# Reading a nanobody interface on a toxin-activating acyltransferase

The target is a toxin-activating lysine-acyltransferase from Pseudomonadota; the binder is a nanobody. Every structure and every outcome here is computed, judged from modelled complexes, and none is measured. Whether any design really binds is unknown.

Target sequence: MNQKQLLDLGRISWLWQNSELHKEWQVGAMSRYVLPAVASNQYLIIEHEGTPVAYCSWALFDEQAESEYVVDPASLSPQRWNCGERLWFIDWISPFNPRFTWMLRAELNNRFPGYLARAMRVKKTTDKARIASFSGKGLSREESHALRRQYFADMVEGVQEVQQAGADINVHTISG

Starting nanobody: EVQLVESGGGLVQAGGSLRLSCVASGITAKDMHIAWYRQPPGNERDWVATIGISRTVYADSVKGRFTVSRDNAKNTLYLQMNSLEPEDTATYYCWDILRGIWGQGTLVTVSS

Predicted complex (target, then binder):
């Protein structure tokens, strides 16, 4: 870990502390969801007046890693953060002002030209997952719709193969 | 550490062709998710094309004239530019999408 990486861990920890979702997580969870992103520089921090205000990390999955992540997000391992070309936002923190959420979305749209990104949201009261989609710069509406259909079909097939392990997942795509 | 080095820029007449190279070091071919950008004199950087593992996407202004390709054995990406116009005059950069790293740029000047 170099000085910049250590500083950024501190900035991310600050955001975790201020996040209702993350503030009760154990520090050990950072080894799965933060350290691989920092080590690979696969993250973005938004600052406002010198203070961290938003954070996003991402992974590029192959089909198998994607299907296993959808079934069980805890299956994420350091080797899977960059093993294919299917872009997923893994951790997303914007706890303060909606304008910082907008700034983060704008930065991510410009960061990934030609990609369709996805993110998973799981409700605590059900076992159902919802998947949001984010079109990067340069994708036409038609291209984005075609990728959404392709990725949805691939995901249904891959999840069915993983469901032999007893997990029951209802997959829906939500446009961003 | 990841480094991107562009080369192949120069002076070319309108209607001509030029091939740019982007050589990556500190990463492997499977990790190469690269976009080409260009910055015309006095203007902001404009997206040109994105090359992933299995897909390519082009800006409308270059479709049909520019082609991206890769040589994984050499960790090199190419931008083949055909039917060049004076409006294509710019410094061309490669951009590592995953890590947010720019190359130093290579200047292309298209004379009329």
């Amino acid at each position: 870990m170099n000085q910049k990486q250590l500083l950024d861990l501190g900035r991310i920890s600050w955001l975790w502390q201020n996040s209702e979702l993350h503030k009760e997580w154990q520090v050990g969870a950072m080894s799965r969801y933060v350290l691989p992103a920092v080590a690979s520089n696969q993250y973005l921090i938004i600052e406002h007046e010198g203070t961290p205000v938003a954070y996003c990390s991402w992974a590029l999955f192959d089909e198998q890693a994607e299907s296993e992540y959808v079934v069980d997000p805890a299956s994420l391992s350091p080797q899977r953060w960059n093993c294919g070309e299917r872009l997923w936002f893994i951790d997303w923190i914007s706890p303060f002002n909606p304008r910082f959420t907008w700034m983060l979305r704008a930065e991510l749209n410009n960061r990934f030209p030609g990609y369709l990104a996805r993110a998973m949201r799981v409700k605590k009261t059900t076992d159902k997952a919802r998947i949001a989609s984010f079109s990067g710069k340069g994708l036409s509406r038609e291209e984005s719709h075609a990728l959404r259909r392709q990725y949805f079909a691939d995901m249904v097939e891959g999840v069915q193969e993983v469901q032999q392990a007893g997990a029951d997942i209802n997959v829906h795509t939500i446009s961003g | 550490e990841v480094q991107l080095v562009e080369s192949g820029g120069g002076l070319v007449q309108a209607g001509g062709s030029l091939r740019l190279s982007c050589v990556a070091s500190g990463i492997t071919a499977k990790d190469m998710h690269i976009a080409w950008y260009r910055q015309p004199p006095g203007n902001e950087r404009d997206w040109v094309a994105t090359i992933g593992i299995s897909r390519t996407v082009y800006a409308d202004s270059v479709k049909g004239r520019f082609t991206v390709s890769r040589d994984n054995a050499k960790n090199t990406l190419y931008l083949q530019m055909n039917s060049l116009e004076p409006e294509d005059t710019a410094t061309y950069y490669c951009w590592d999408i995953l890590r947010g790293i720019w190359g130093q740029g290579t200047l292309v000047t298209v004379s009329s």

Residues are numbered straight along each chain, not by an antibody scheme. In the starting design, CDR1 reaches the target's Asn82, Glu85 and Tyr115 through Asp31 and His33. CDR2 runs along Glu85 and the loop Pro113-Gly114-Tyr115, using Thr50, Ile53, Ser54, Arg55 and Val57. CDR3 covers Arg111, Phe112 and Leu60 with Trp95, Ile97 and Leu98. Each design below edits the working design, the best so far.

## 1. p.Leu98Gly

Does p.Leu98Gly, in CDR3, weaken or strengthen binding to the target?

Result: Weakens, by prediction. The working design stays as it was. Leu98 packs against the target's Gln42, Leu60 and Asn82, and its backbone hydrogen-bonds to Trp58 and Arg111. Gly98 keeps only the Trp58 bond. Glycine has no side chain to cover greasy Leu60, which probably explains the loss.

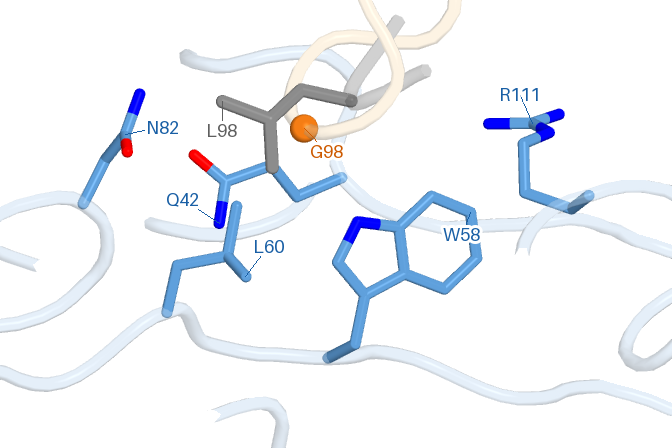
Close-up of p.Leu98Gly with the old side chain in gray, the new residue in orange and target residues, including Leu60 and Arg111, in blue. In every panel, a dashed line is a polar contact in that particular model; the discussion ignores those that don't recur across predictions.

## 2. p.Gly52Leu

What is the expected affinity change for the p.Gly52Leu variant, edited in CDR2?

Result: An increase, and p.Gly52Leu joins the working design. Gly52 only grazes the target's Glu85 and Tyr115, whereas Leu52 packs on Tyr115. Elsewhere, binder Lys63 gains a salt bridge with Glu143, while His33 and Leu98 give up a few contacts. The likely reason is that leucine adds a greasy surface against an aromatic ring.

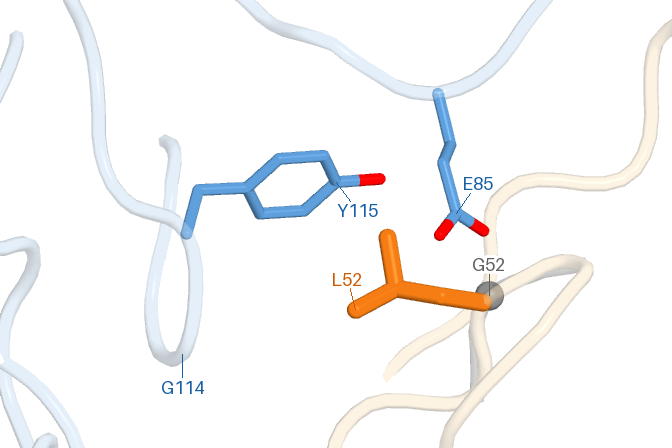
Close-up of p.Gly52Leu beside the target's Glu85, Gly114 and Tyr115.

## 3. p.Val57Tyr

Would the p.Val57Tyr variant, edited late in CDR2, outcompete the working design for the target?

Result: No, the prediction is that it would plausibly lose, so Val57 stays. Val57 packs on the target's Gly114; Tyr57 touches Gly114, Leu139 and Glu143. Yet neighboring Arg55 loses its side-chain hydrogen bond to the backbone of Gly114. Perhaps the bulkier tyrosine disturbs that neighbor, so that added contact doesn't pay.

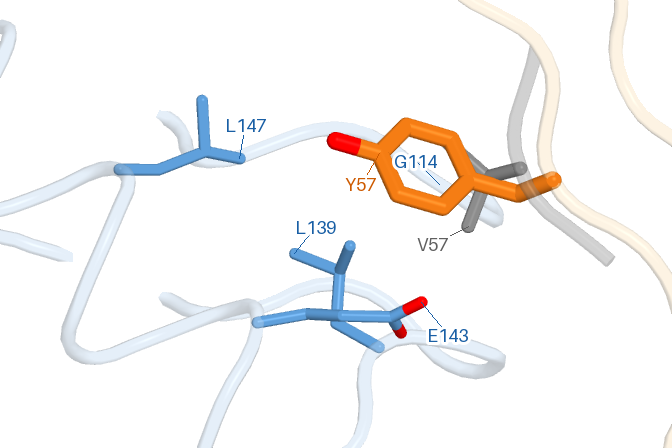
Close-up of p.Val57Tyr with the target's Gly114, Leu139, Glu143 and Leu147.

## 4. p.Leu98Val

Classify the effect of p.Leu98Val, in CDR3, on interface affinity: enhancing, neutral, or detrimental?

Result: Neutral, as predicted, and the working design keeps Leu98. Val98 still packs on the target's Leu60, and also meets Gln42 and Asn82, with backbone hydrogen bonds to Trp58 and Arg111. Against that, the Lys63 salt bridge to Glu143 and Asp31's bond to Asn82 disappear. Valine is smaller but still greasy, which may be enough here.

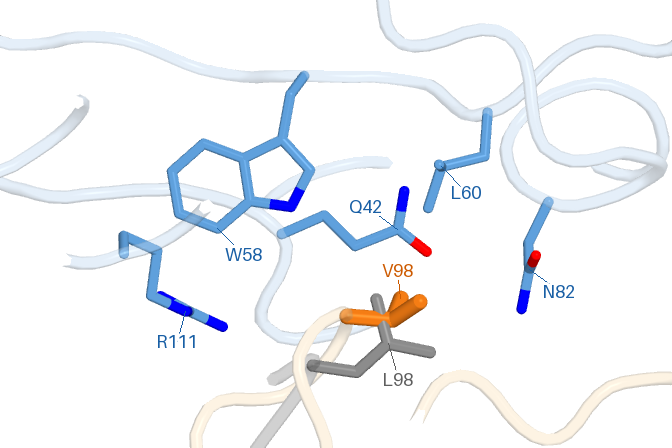
Close-up of p.Leu98Val near the target's Gln42, Trp58, Leu60, Asn82 and Arg111.

## 5. p.Ala35Pro, p.Ile97Arg and p.Leu98Pro

Do p.Ala35Pro in CDR1 and p.Ile97Arg with p.Leu98Pro in CDR3 together weaken or strengthen binding to the target?

Result: Weakens, by a large predicted margin; none of the three is kept. Residue 35 has no steady target contact before or after. Ile97 packs on Phe112 and Tyr115; Arg97 keeps Phe112 but loses Tyr115. Pro98 loses Leu60, as does His33. Placing an arginine against the target's own Arg111 sets like charges together, a plausible cost, though the three effects can't be separated.

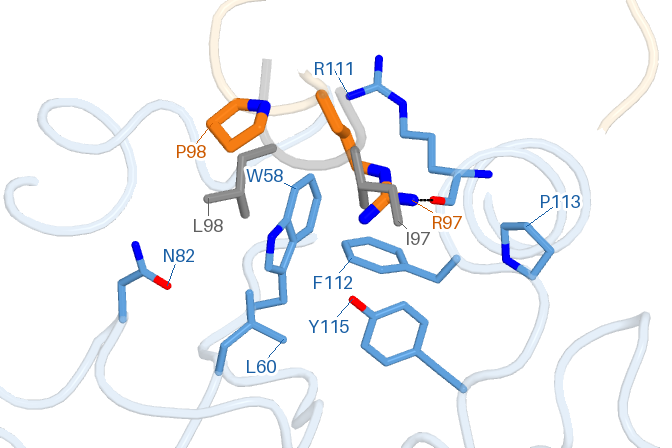
Close-up of p.Ile97Arg and p.Leu98Pro with target residues including Leu60, Arg111, Phe112 and Tyr115.

## 6. p.Asp31Thr, p.Thr50Arg and p.Ser54Gly

What is the expected affinity change when p.Asp31Thr in CDR1 joins p.Thr50Arg and p.Ser54Gly in CDR2?

Result: A large decrease, so the working design is unchanged. There, Asp31 hydrogen-bonds to the target's Asn82, Thr50's side chain to the backbone of Pro113, and Ser54 to Glu85. The model finds no reliable placement for the variant, so its new contacts can't be read. Arginine is far larger than threonine and may not fit at 50, but the blame can't be divided.

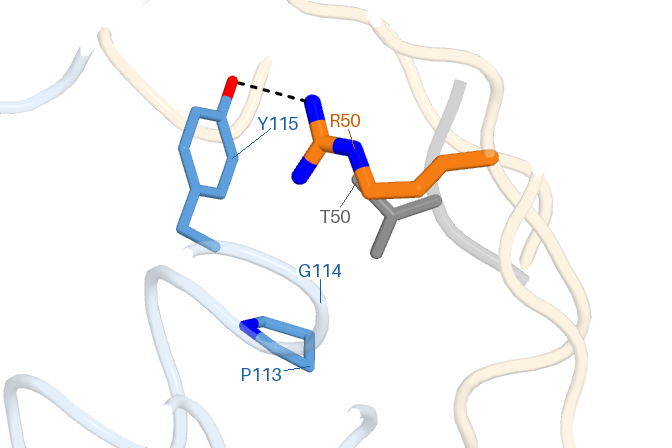
Close-up of p.Thr50Arg beside the target's Pro113, Gly114 and Tyr115.

## 7. p.Leu52Gly, p.Val57Gly and p.Ile97Arg

Would a variant with p.Leu52Gly and p.Val57Gly in CDR2 and p.Ile97Arg in CDR3 outcompete the working design?

Result: No, it would plausibly lose, and the predicted gap is large. The working design carries on. Its Leu52 packs on the target's Tyr115, Val57 on Gly114, and Ile97 on Phe112 and Tyr115. The variant has no dependable modelled pose. All three edits remove greasy side chains, a likely shared weakness, but no single edit is isolated.

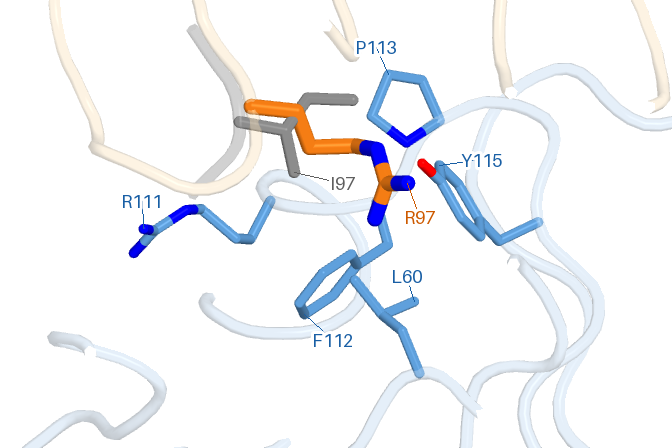
Close-up of p.Ile97Arg, the variant laid onto the earlier design's pose, near the target's Leu60, Arg111, Phe112, Pro113 and Tyr115.

## 8. p.Val57Thr, p.Trp95Phe and p.Leu98Gly

Classify the combined effect of p.Val57Thr in CDR2 and p.Trp95Phe with p.Leu98Gly in CDR3: enhancing, neutral, or detrimental?

Result: Detrimental, by prediction, and the working design stands. Thr57 still packs on the target's Gly114, and Phe95 on Arg111. Gly98 merely brushes Leu60, where Leu98 packed, and the Lys63 salt bridge to Glu143 is lost. Glycine's missing side chain is a reasonable suspect, given design 1, but the other edits may contribute.

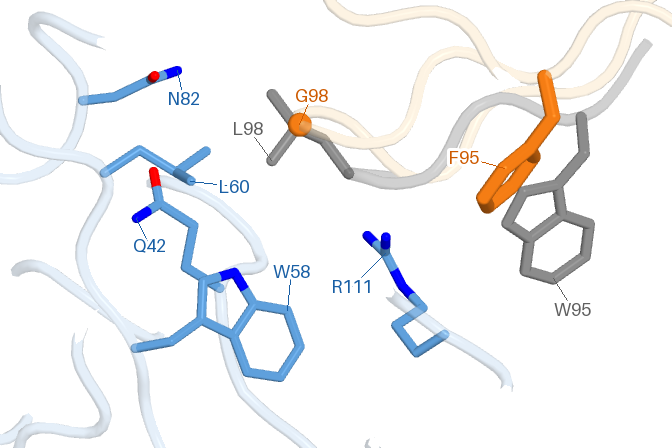
Close-up of p.Leu98Gly and p.Trp95Phe with target residues including Trp58, Leu60 and Arg111.

## 9. p.Ile53Arg

Does p.Ile53Arg, in CDR2, weaken or strengthen binding to the target?

Result: Neither; the prediction is steady, and Ile53 is retained. Ile53 packs on the target's Gly84 and Glu85. Arg53 gives up that packing, but its side chain hydrogen-bonds to the backbone of Cys83. The backbone bond to Glu85 survives. The new polar contact may offset the lost packing.

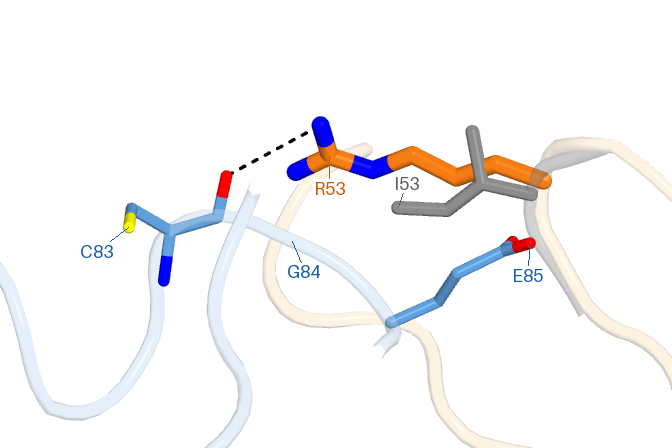
Close-up of p.Ile53Arg near the target's Cys83, Gly84 and Glu85.

## 10. p.Ser54Asn, p.Leu98Gln and p.Arg99Pro

What is the expected affinity change for p.Ser54Asn in CDR2 with p.Leu98Gln and p.Arg99Pro in CDR3?

Result: A decrease, leaving the working design in place. Asn54 keeps its backbone bond to the target's Glu85 but loses the side-chain one. Gln98 bonds to Gln42 and Trp58, yet no longer packs on Leu60. Pro99 gains backbone bonds to Asn41 and Arg111. Polar glutamine probably suits Leu60 less well than leucine, though the edits came together.

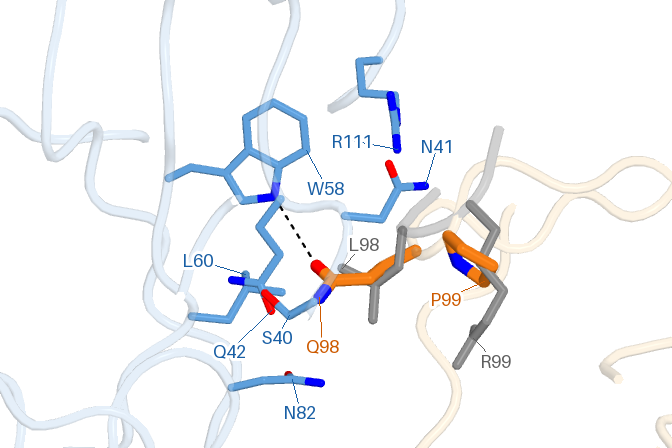
Close-up of p.Leu98Gln and p.Arg99Pro with target residues including Asn41, Gln42, Trp58 and Leu60.

## 11. p.Thr50Leu

Would the p.Thr50Leu variant, edited in CDR2, outcompete the working design for the target?

Result: No, plausibly it would lose, according to the prediction. Thr50 remains. Its side chain hydrogen-bonds to the backbone of the target's Pro113; Leu50 packs on Gly114 and Tyr115 instead. Leucine's side chain can't hydrogen-bond, and the extra packing seemingly doesn't compensate.

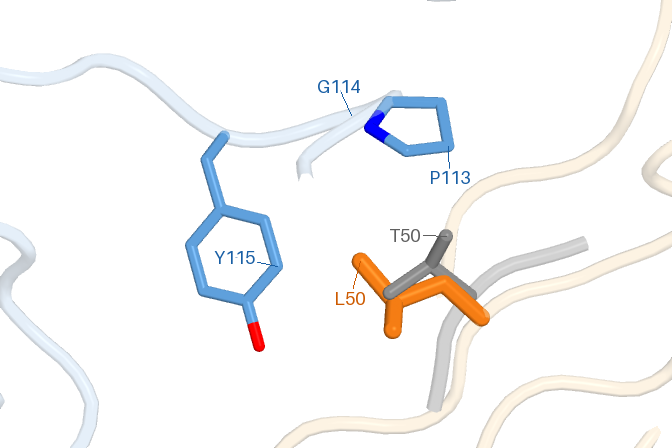
Close-up of p.Thr50Leu beside the target's Pro113, Gly114 and Tyr115.

## 12. p.Gly100Asp

Classify the effect of p.Gly100Asp, in CDR3, on interface affinity: enhancing, neutral, or detrimental?

Result: Enhancing, by prediction, and p.Gly100Asp enters the working design. Residue 100 only skims the target's Arg111 before and after, so direct contacts don't explain the gain. Aspartate's negative charge near positive Arg111 may help. Small shifts also appear: His33 packs on Glu85 and Thr50 on Pro113, while Asp31 loses Asn82.

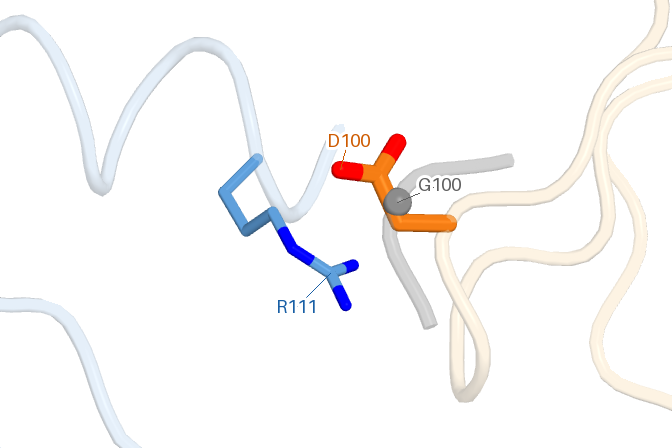
Close-up of p.Gly100Asp near the target's Arg111.

## 13. p.Leu98Val, on the new background

Does p.Leu98Val, again in CDR3 but now alongside Asp100, weaken or strengthen binding to the target?

Result: Neither; it's predicted to hold steady, and Leu98 stays for now. Val98 still packs on the target's Leu60 but loses the backbone bond to Arg111, while binder Trp47 picks up Lys137. As before, a smaller greasy side chain seems sufficient.

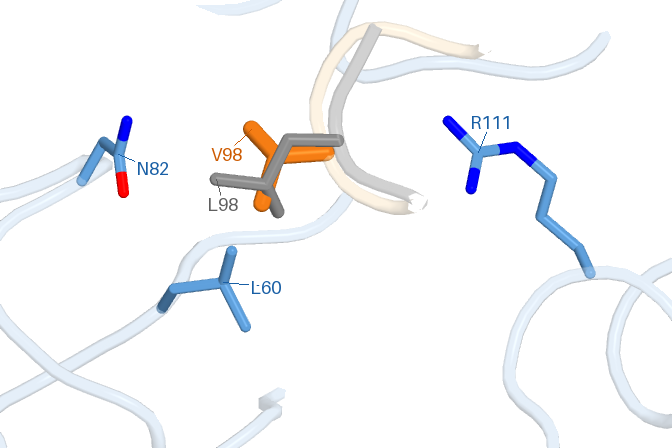
Close-up of p.Leu98Val with the target's Leu60, Asn82 and Arg111.

## 14. p.His33Gln, p.Leu98Val and p.Arg99Tyr

What is the expected affinity change for p.His33Gln in CDR1 with p.Leu98Val and p.Arg99Tyr in CDR3?

Result: An increase, and all three edits enter the working design. Gln33's side chain bonds to the backbone of the target's Gly84 and still reaches Glu85 and Tyr115, though it leaves Leu60. Val98 holds Leu60. Arg99 scarcely meets Arg111, whereas Tyr99 hydrogen-bonds to Asn82. Since p.Leu98Val alone was neutral on this same background, the gain probably involves the other two, in unknown shares.

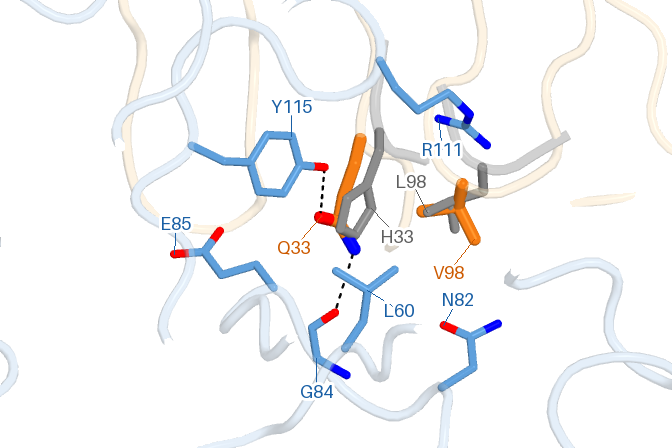
Close-up of p.His33Gln and p.Leu98Val with target residues including Leu60, Gly84, Glu85 and Tyr115.

## 15. p.Ser54Thr, p.Arg55Gly and p.Asp100Tyr

Would a variant with p.Ser54Thr and p.Arg55Gly in CDR2 and p.Asp100Tyr in CDR3 outcompete the working design?

Result: No, plausibly it would lose, with a large predicted drop. Nothing is carried forward. In the working design, Arg55's side chain bonds to the backbone of the target's Gly114 and packs on Leu147, while Ser54 bonds to Glu85. The variant's modelled position is too uncertain to interpret. Glycine can't replace arginine's side-chain contacts, a likely but unisolated cause.

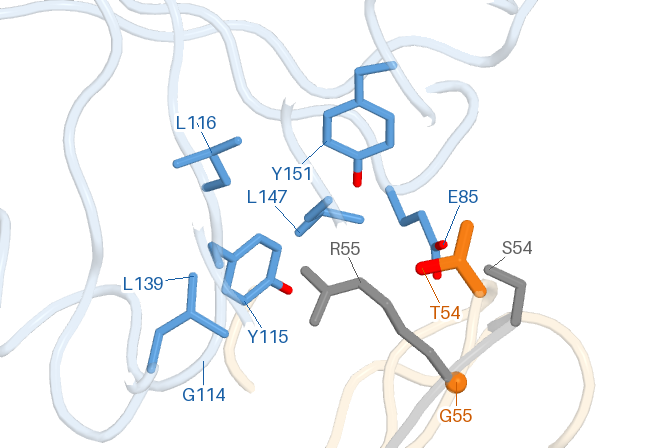
Close-up of p.Arg55Gly and p.Ser54Thr, the variant laid onto the earlier design's pose, with target residues including Glu85, Gly114 and Leu147.

## 16. p.Arg55Phe, p.Ile97Met and p.Asp100Glu

Classify the combined effect of p.Arg55Phe in CDR2 and p.Ile97Met with p.Asp100Glu in CDR3: enhancing, neutral, or detrimental?

Result: Detrimental, and strongly so by prediction; the working design is untouched. Again the model can't place the variant reliably. Phenylalanine's side chain can't make Arg55's hydrogen bond to the target's Gly114 backbone, which may matter. Methionine stays greasy and glutamate stays negative, but neither is cleared by this combined test.

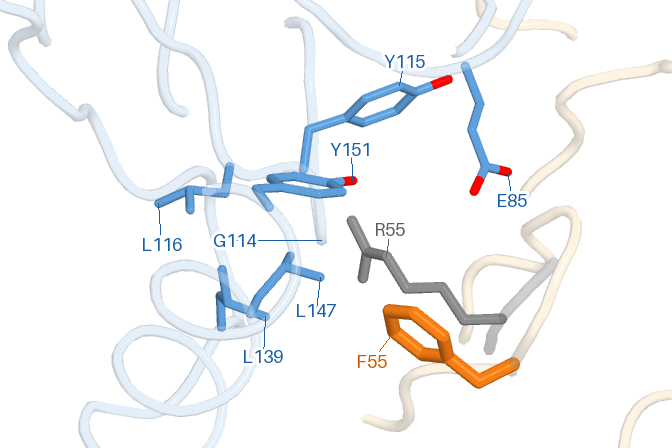
Close-up of p.Arg55Phe, the variant laid onto the earlier design's pose, with target residues including Gly114, Leu139 and Leu147.

## 17. p.Ala35Glu, p.Ser54Gly and p.Ile97Thr

Do p.Ala35Glu in CDR1, p.Ser54Gly in CDR2 and p.Ile97Thr in CDR3 together weaken or strengthen binding to the target?

Result: Weakens, by a large predicted margin, so the working design is kept. Glu35 packs on the target's Pro113, but Gly54 loses both bonds to Glu85. Thr97 keeps its backbone bond to Arg111 and drops Phe112 and Tyr115. Thr50 also loses its bond to Pro113. Threonine is smaller and more polar than isoleucine, a plausible part of the cost.

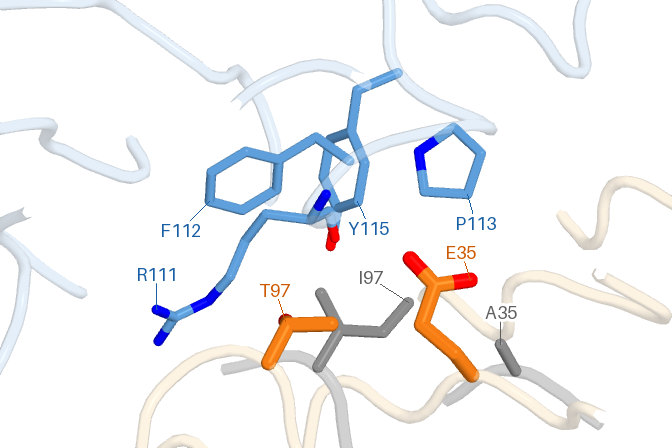
Close-up of p.Ile97Thr and p.Ala35Glu with the target's Arg111, Phe112, Pro113 and Tyr115.

## The final design and what this target wants

The overall best is the design reached at number 14, carrying p.His33Gln, p.Gly52Leu, p.Leu98Val, p.Arg99Tyr and p.Gly100Asp. It is predicted to bind far better than the start.

Final nanobody: EVQLVESGGGLVQAGGSLRLSCVASGITAKDMQIAWYRQPPGNERDWVATILISRTVYADSVKGRFTVSRDNAKNTLYLQMNSLEPEDTATYYCWDIVYDIWGQGTLVTVSS

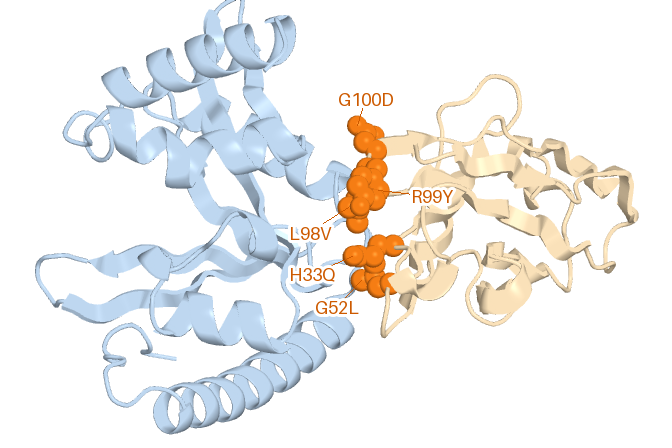
The whole final complex, with the target in pale blue, the binder in pale orange and the side chains that differ from the start as orange spheres.

The predictions favor greasy side chains where the target is greasy: leucine at 52 against Tyr115, and leucine or valine at 98 over Leu60. Glycine at 98 is unfavorable on its own. Isoleucine at 97 suits Phe112 and Tyr115; every variant with arginine, methionine or threonine there fell far behind, always alongside other edits.

Along the target's 113–115 loop, they favor threonine at 50, for its bond to the Pro113 backbone, and compact valine at 57 over tyrosine. Keeping Arg55 and Ser54 looks prudent, since each replacement came in a losing group, though none was tested alone. Position 53 accepts isoleucine or arginine.

Near Arg111, aspartate at 100 is favored. Glutamine at 33 and tyrosine at 99 look promising as a pair, reaching Gly84 and Asn82. Asp31's bond to Asn82 seems dispensable, as it vanished when p.Gly100Asp improved the prediction. What to avoid is chiefly lost greasy cover at 98, a side chain at 50 that can't hydrogen-bond, and, more tentatively, added positive charge beside Arg111.